# Mutational analysis of a nanobody designed against an archaeal HEPN domain-containing protein

The target was a HEPN domain-containing protein from Candidatus Bathyarchaeota archaeon.

Target sequence: MDDGKVKKIVESLERASKHIIKASEKTVEDEDFHLSIWHGAAEAEYAAFLLSIYGQLHNFYPEIRHTSNKESSTDDYNGRLSEARSLLSKAIELLGSDSKSAYENVRSAIFILRNIENKFGKDRFIRFSAGKS

Starting nanobody, numbered sequentially: QVQLQESGGGLVQAGGSLRLSCAASGNISSSVIMGWYRQAPGKEREFVAGIIAGYTSYADSVKGRFTISRDNAKNTVYLQMNSLKPEDTAVYYCAALDFARNKDYWGQGTQVTVSS

Structure prediction before any mutation:
């Protein structure tokens, strides 16, 4: 991957991480929590998409794993959000050396973020996603 | 379950234009990645163009000549192909990439042949 492609992916991953940080500063009752998760997931999906193109990974289905606890409390959100941020940071480190592992890390972060969205009611997520492009 | 159907392929002379359509059936979130890939005989499938949440991306070989667009009301993605070259000859596949569910959906493909 050339430097311009790497930069584009890094910028998208950094935007995703900033949205996750904003979400971690809010309670789940805050409308901005869900909006921040949505934006974070969207930026991570864009980064994964770019990785799939530039790394020729479009036919690769990584085994998605994460070590966060099962959904037992609101403390699980902060732990899961921290795990998602760690995965994105690691993906940035790997971009220059192992794009397949970087892709796996980003896909795992996406899974965490979208799982959080699903848990808190589809009507709220449908409302937030329907107005964006 | 998502099903994708491509149309609009055919034979065209170099320098000509074609517009491909991909109609999706089933429930597709507007955040799912929709894209076009192509495969020439004896070659691996390669990315052409994609759209997600308003972001677009293009392979370097088609940038400036191809345009992807999406009509969410019709669940349809379009690929406008201008200034076609013989190198663009391939089977073009529509794809829907659902990273949230770890699932990708593919159409059966439509042939594009560009004669010199």
């Amino acid at each position: 991957m050339d430097d311009g492609k790497v930069k584009k992916i890094v910028e998208s991953l950094e935007r995703a991480s900033k949205h996750i940080i904003k979400a971690s500063e809010k309670t789940v009752e805050d409308e901005d929590f869900h909006l921040s998760i949505w934006h974070g997931a969207a930026e991570a999906e864009y980064a994964a998409f770019l990785l799939s193109i530039y790394g020729q990974l479009h036919n690769f289905y990584p085994e998605i794993r994460h070590t966060s606890n099962k959904e037992s409390s609101t403390d699980d959100y902060n732990g899961r959000l921290s795990e998602a941020r760690s995965l994105l940071s690691k993906a940035i480190e790997l971009l220059g050396s192992d794009s397949k592992s970087a892709y796996e890390n980003v896909r795992s972060a996406i899974f965490i973020l979208r799982n959080i969205e699903n848990k808190f009611g589809k009507d709220r997520f449908i409302r937030f996603s329907a107005g964006k492009s | 379950q998502v099903q994708l159907q491509e149309s609009g392929g055919g034979l065209v002379q170099a320098g000509g234009s074609l517009r491909l359509s991909c109609a999706a059936s089933g429930n597709i979130s507007s955040s799912v990645i929709m894209g076009w890939y192509r495969q020439a005989p004896g070659k691996e499938r390669e990315f052409v163009a994609g759209i997600i949440a308003g972001y677009t991306s293009y392979a370097d070989s088609v940038k400036g000549r191809f345009t992807i667009s999406r009509d969410n009301a019709k669940n349809t993605v379009y690929l406008q192909m201008n200034s076609l070259k013989p190198e663009d000859t391939a089977v073009y596949y529509c794809a829907a990439l659902d990273f949230a569910r770890n699932k990708d959906y593919w159409g059966q493909g439509t042939q594009v042949t560009v004669s010199s």

All structures and binding effects described here, however plausible, were computed rather than measured.

## 1. Phe99Leu

Phe99, in the binder's CDR3, lay against target Glu45, Ala48, Phe49, Arg107 and Ile110. After Phe99Leu, the binder was predicted to hold the target about as tightly as the starting design, which remained the current lead. Leucine kept Ala48 and Arg107, and a new backbone hydrogen bond to Arg107 may have offset its narrower reach.

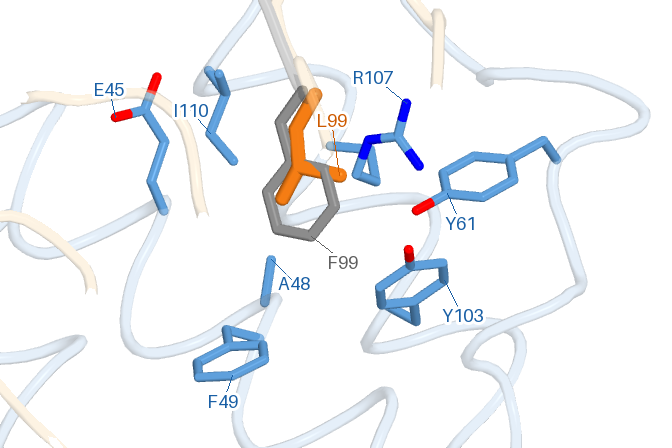
Phe99Leu near target Ala48, Phe49 and Arg107, with the old side chain gray, the new one orange and target residues blue. In every panel, a dashed line is a polar contact in that particular model; some don't hold up in repeat predictions, and the text doesn't count them.

## 2. Gly50Arg and Asp104Ser

Binder Gly50, in CDR2, grazed target Phe49, while Asp104, in CDR3, hydrogen-bonded to target Tyr61. The predicted effect of these mutations was to weaken binding greatly. No reliable complex emerged. Arginine may have lacked room where glycine sat, although losing the aspartate could also have mattered.

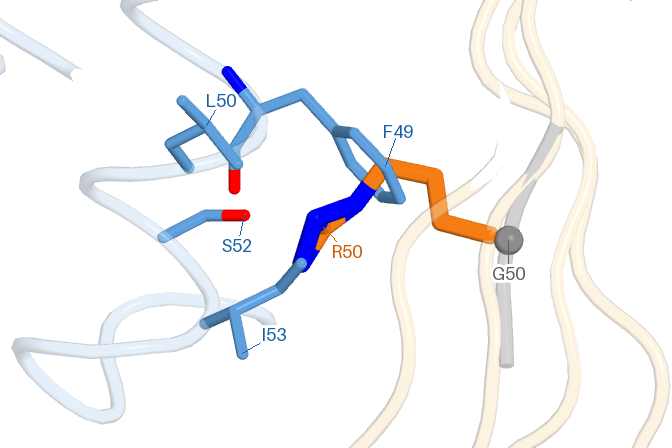
Gly50Arg, overlaid on the earlier design's pose, near target Phe49 and Ile53.

## 3. Ile52Phe

Ile52, in the binder's CDR2, rested against target Glu45. In this binder, Ile52Phe reduced predicted binding. The ring also rested against Glu45, so the contacts did not explain the decline.

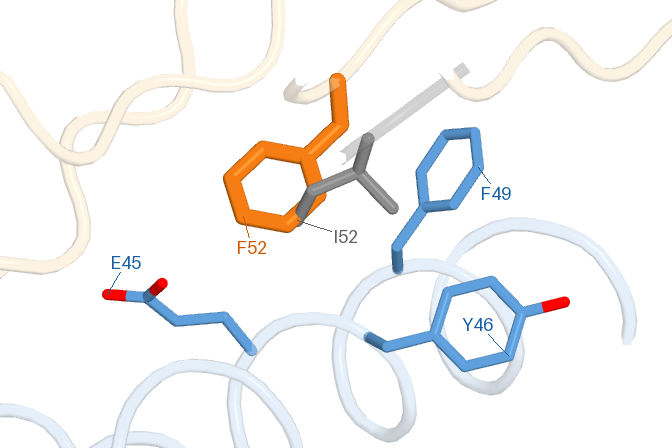
Ile52Phe near target Glu45, Tyr46 and Phe49.

## 4. Tyr55Lys and Phe99Pro

Binder Tyr55, in CDR2, hydrogen-bonded to target Glu43 and touched Tyr46, while Phe99 covered the patch around target Ala48. Placed in the current lead, this pair appeared highly unfavorable to predicted binding. The mutant could not be placed with confidence. Two aromatic contact surfaces were removed together, and proline may also have distorted CDR3.

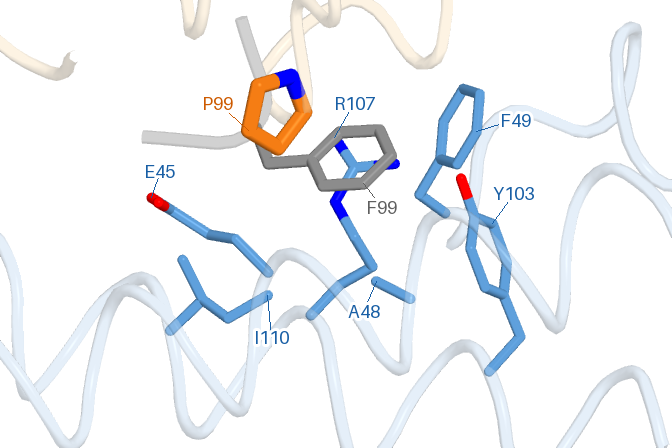
Phe99Pro near target Ala48, Phe49, Arg107 and Ile110.

## 5. Ile52His and Leu97Tyr

Binder Ile52 contacted target Glu45, and Leu97, in CDR3, brushed target Phe49. After both mutations, the modelled binder held on about as tightly as the current lead, which was retained. His52 hydrogen-bonded to Glu45 and the backbone of target Ala42, and touched target Tyr46. Tyr97 settled against Phe49, and binder Ile33 reached Glu45. The cost of burying polar groups may have cancelled these gains.

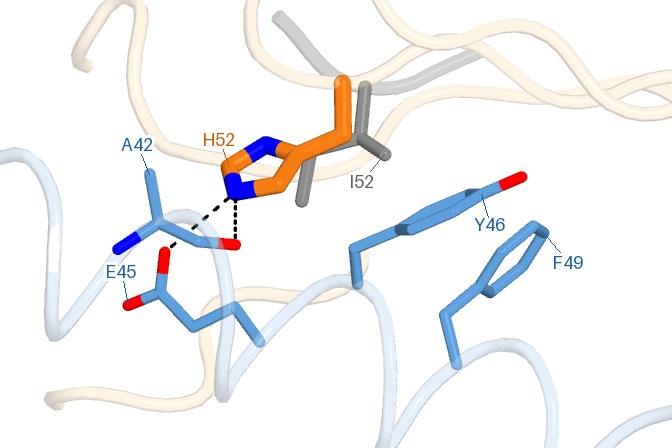
Ile52His near target Ala42, Glu45 and Tyr46.

## 6. Ala53Arg and Asn102Asp

Binder Ala53, in CDR2, had no persistent target contact. Asn102, in CDR3, touched target Ile64 and hydrogen-bonded to Arg107 and the Pro62 backbone. The computed effect was to strengthen binding, and this mutant became the current lead.

Arg53 formed a salt bridge with target Glu45, hydrogen-bonded to the Ala42 backbone and touched Trp38, though it approached the like-charged Arg114. Asp102 formed a salt bridge with target Arg107 and touched Ile64 and Phe111. Binder Ser57 replaced Phe47 against target Phe49. Charge pairing probably helped, but neither mutation could be credited alone.

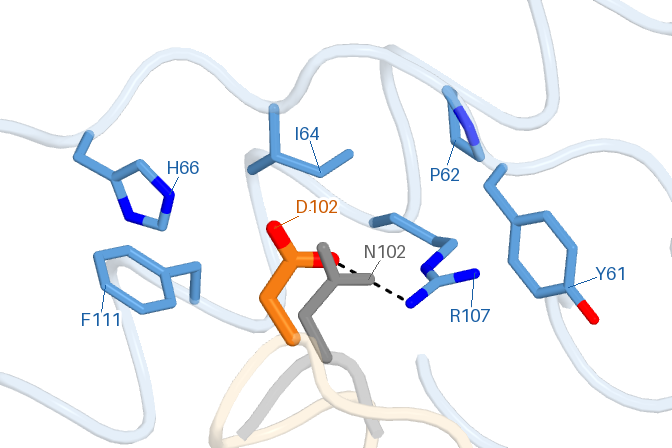
Asn102Asp near target Ile64, Arg107 and Phe111.

## 7. Ile33Ala and Lys103Ile

Binder Ile33, in CDR1, lay against target Phe49, and Lys103, in CDR3, skimmed target Arg107. Together, the mutations boosted predicted binding and were carried forward. Ala33 still met Phe49, Ile103 lightly touched target Ile64 and Arg107, and binder Trp106 gained contact with target Tyr61. A smaller residue 33 may have eased the fit, while removing lysine may have relieved repulsion from Arg107.

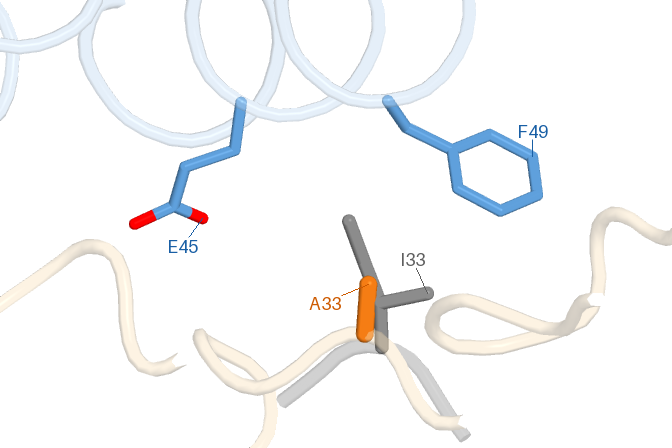
Ile33Ala near target Glu45 and Phe49.

## 8. Arg101Leu and Asp102Asn

In the binder's CDR3, Arg101 grazed target Phe111 and Asp102 formed a salt bridge with target Arg107. These mutations appeared unfavorable to predicted binding. Leu101 found no lasting partner, Asn102 hydrogen-bonded to Arg107 and touched target Ile64, and binder Arg45 lost its backbone hydrogen bond to target His58. Losing the charge pair was a plausible cause, though it was not tested alone.

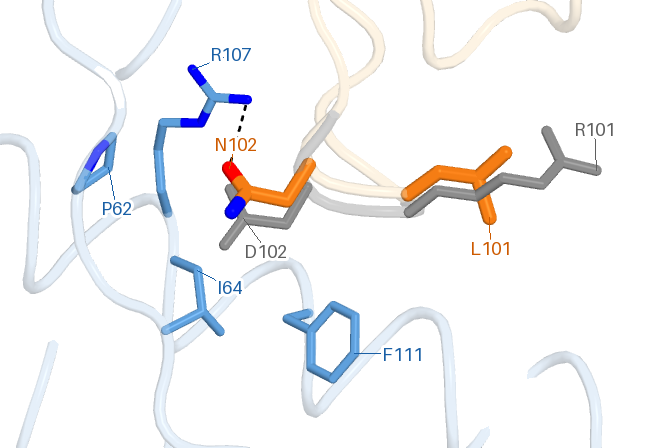
Asp102Asn and Arg101Leu near target Ile64, Arg107 and Phe111.

## 9. Asp104Glu

In the current lead, binder Asp104 also formed a salt bridge with target Arg107. After Asp104Glu, the binder was expected to hold the target far more loosely. Glutamate lost the bridge and only brushed target His58, Phe60 and Tyr61, although binder Phe99 regained target Phe49. With charge unchanged, the extra methylene probably misplaced the carboxylate.

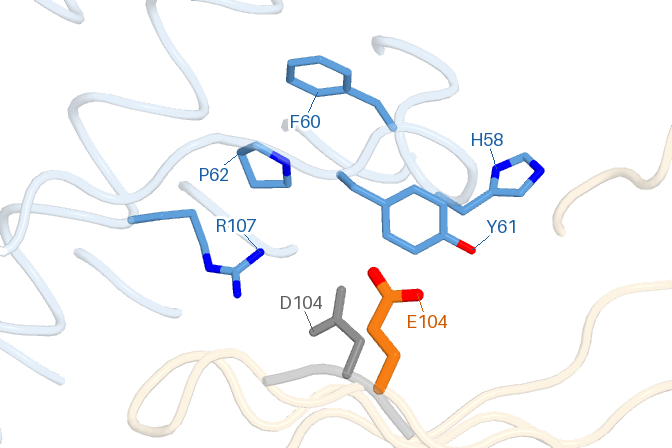
Asp104Glu near target His58, Tyr61 and Arg107.

## 10. Ser30Gly and Gly50Asp

Binder Ser30, in CDR1, had no regular target partner, and Gly50 lay at the edge of target Phe49. The modelled effect was to weaken binding sharply. The binding mode became uncertain. Crowding at position 50 seemed the likelier cause, although glycine could also have loosened CDR1.

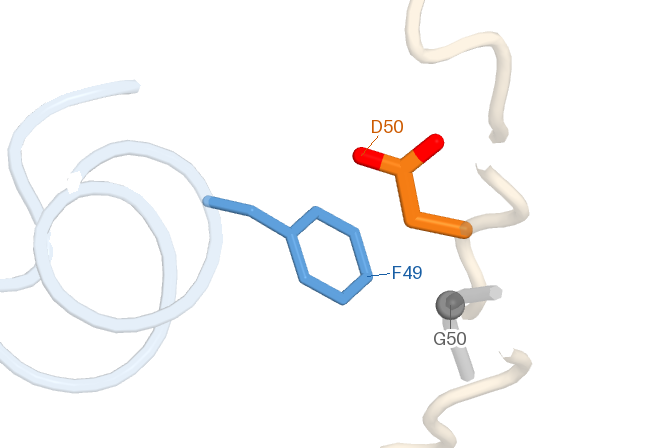
Gly50Asp near target Phe49.

## 11. Ala33Ile

Binder Ala33 sat against target Phe49. Restoring isoleucine reduced predicted binding. Ile33 still touched Phe49, and binder Phe99 gained target Tyr103, so no lost contact accounted for the result. This single reversion showed that alanine itself was favored, perhaps because it left the target's ring more room.

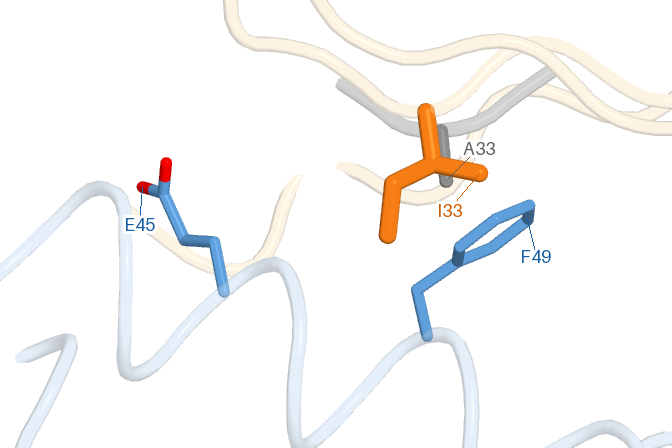
Ala33Ile near target Glu45 and Phe49.

## 12. Leu97Gln and Phe99Arg

Binder Leu97 lightly touched target Ser52 and Tyr103, while Phe99 contacted target Glu45, Ala48, Arg107 and Ile110. In the current lead, these mutations appeared strongly unfavorable to computed binding. No dependable pose was found. Both replaced hydrophobic side chains with polar ones, and Arg99 may also have been repelled by Arg107.

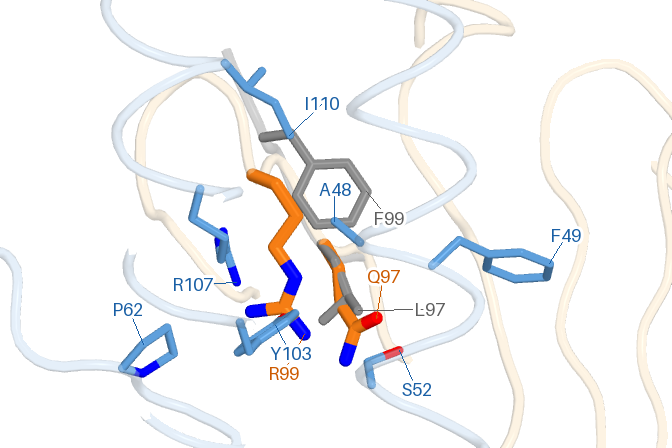
Phe99Arg and Leu97Gln, overlaid on the earlier design's pose, near target Ala48, Ser52, Tyr103 and Arg107.

## 13. Ser30Arg and Gly50Asn

Binder Ser30 lacked a stable target contact, and Gly50 skimmed target Phe49. After these mutations, the predicted hold was much looser than the current lead's. The complex was again poorly defined. Positive, negative and neutral replacements of Gly50 had now fared alike, suggesting a lack of space, though each came with a second mutation.

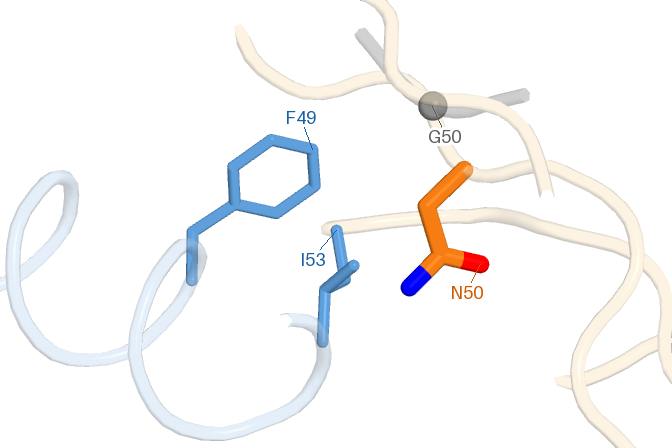
Gly50Asn near target Phe49 and Ile53.

## 14. Ile51Leu and Asp104Ser

Binder Ile51, in CDR2, brushed target Phe49, while Asp104 paired with target Arg107. The predicted effect was to weaken binding substantially. Leu51 kept the marginal contact, and Ser104 touched target Tyr61 but formed no salt bridge. Binder Trp106 lost Tyr61, while Phe99 gained Phe49. As with glutamate, the missing bridge was the likely cause, although Leu51 may have contributed.

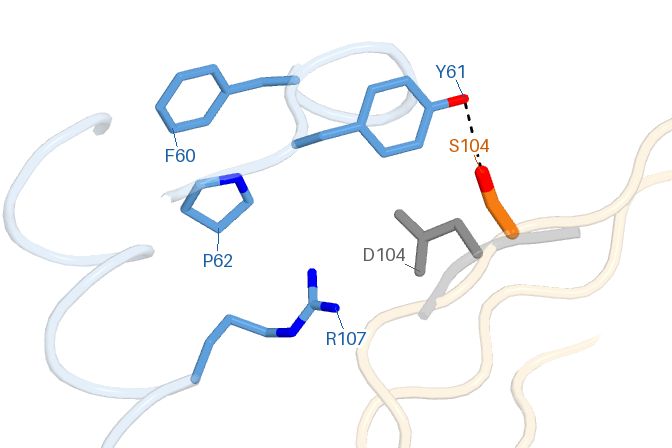
Asp104Ser near target Tyr61 and Arg107.

## 15. Ile51Phe

Binder Ile51 made only glancing contact with target Phe49. In this binder, Ile51Phe boosted predicted binding, and the mutant became the current lead. Phe51 was similarly peripheral, while binder Phe99 gained Phe49 and Trp106 lost target Tyr61. The same shifts had occurred in mutant 14, so they did not by themselves explain the gain. The ring may have acted indirectly, by supporting CDR2.

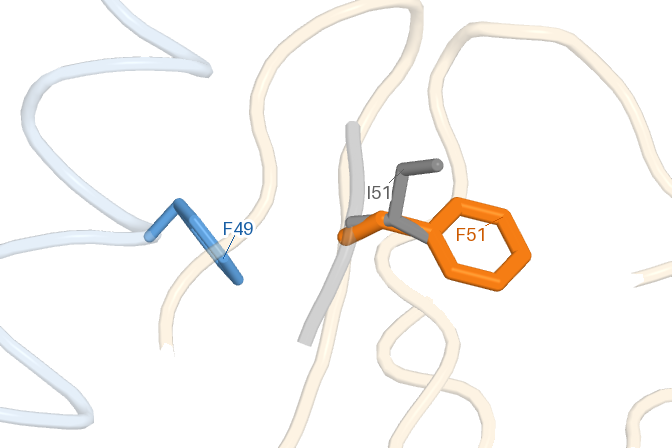
Ile51Phe near target Phe49.

## 16. Arg53Lys and Phe99Val

Binder Arg53 formed a salt bridge with target Glu45 and hydrogen-bonded to the Ala42 backbone, while Phe99 spanned the patch from target Phe49 to Ile110. The pair appeared highly unfavorable to predicted binding. No trustworthy complex resulted. Valine may have been too short to fill the patch, and lysine may not have reproduced arginine's hydrogen bonding.

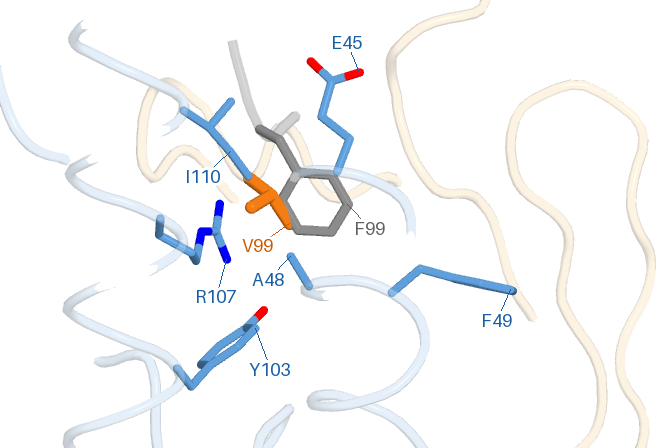
Phe99Val, overlaid on the earlier design's pose, near target Ala48, Phe49 and Ile110.

## Final design and target preferences

Mutant 15 was the best overall, carrying Ile33Ala, Ile51Phe, Ala53Arg, Asn102Asp and Lys103Ile. It was predicted to bind far better than the starting design, with a confidently modelled interface.

Final sequence: QVQLQESGGGLVQAGGSLRLSCAASGNISSSVAMGWYRQAPGKEREFVAGFIRGYTSYADSVKGRFTISRDNAKNTVYLQMNSLKPEDTAVYYCAALDFARDIDYWGQGTQVTVSS

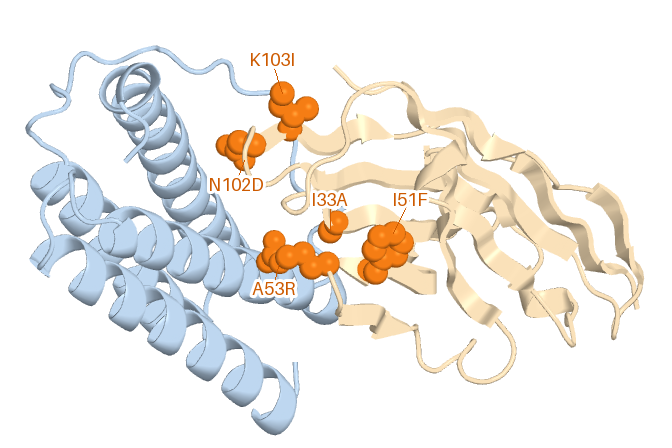
The final complex, with the target pale blue, the binder pale orange and side chains differing from the start as orange spheres.

The predictions favored a hydrophobic center bordered by matched charges. The target patch around Ala48, Phe49 and Ile110 suited a sizeable hydrophobic residue at binder position 99, either phenylalanine or, in the starting design, leucine. Near target Phe49, the binder fared best with small residues at 33 and 50, phenylalanine at 51 and isoleucine at 52.

The preferred designs paired target Arg107 with aspartates at binder positions 102 and 104, beside a neutral residue at 103. In the final model, both aspartates also touched target Tyr61, and Asp102 paired with target Arg65. Target Glu45 was met by binder Arg53 and Ser31, while the binder's framework contacted target Ile53 and His58.

The predictions argued against lengthening Asp104, restoring Ile33 or placing phenylalanine at 52. On the evidence of double mutants only, they also disfavored replacing Gly50, removing either aspartate's charge, or putting proline, valine or arginine at 99.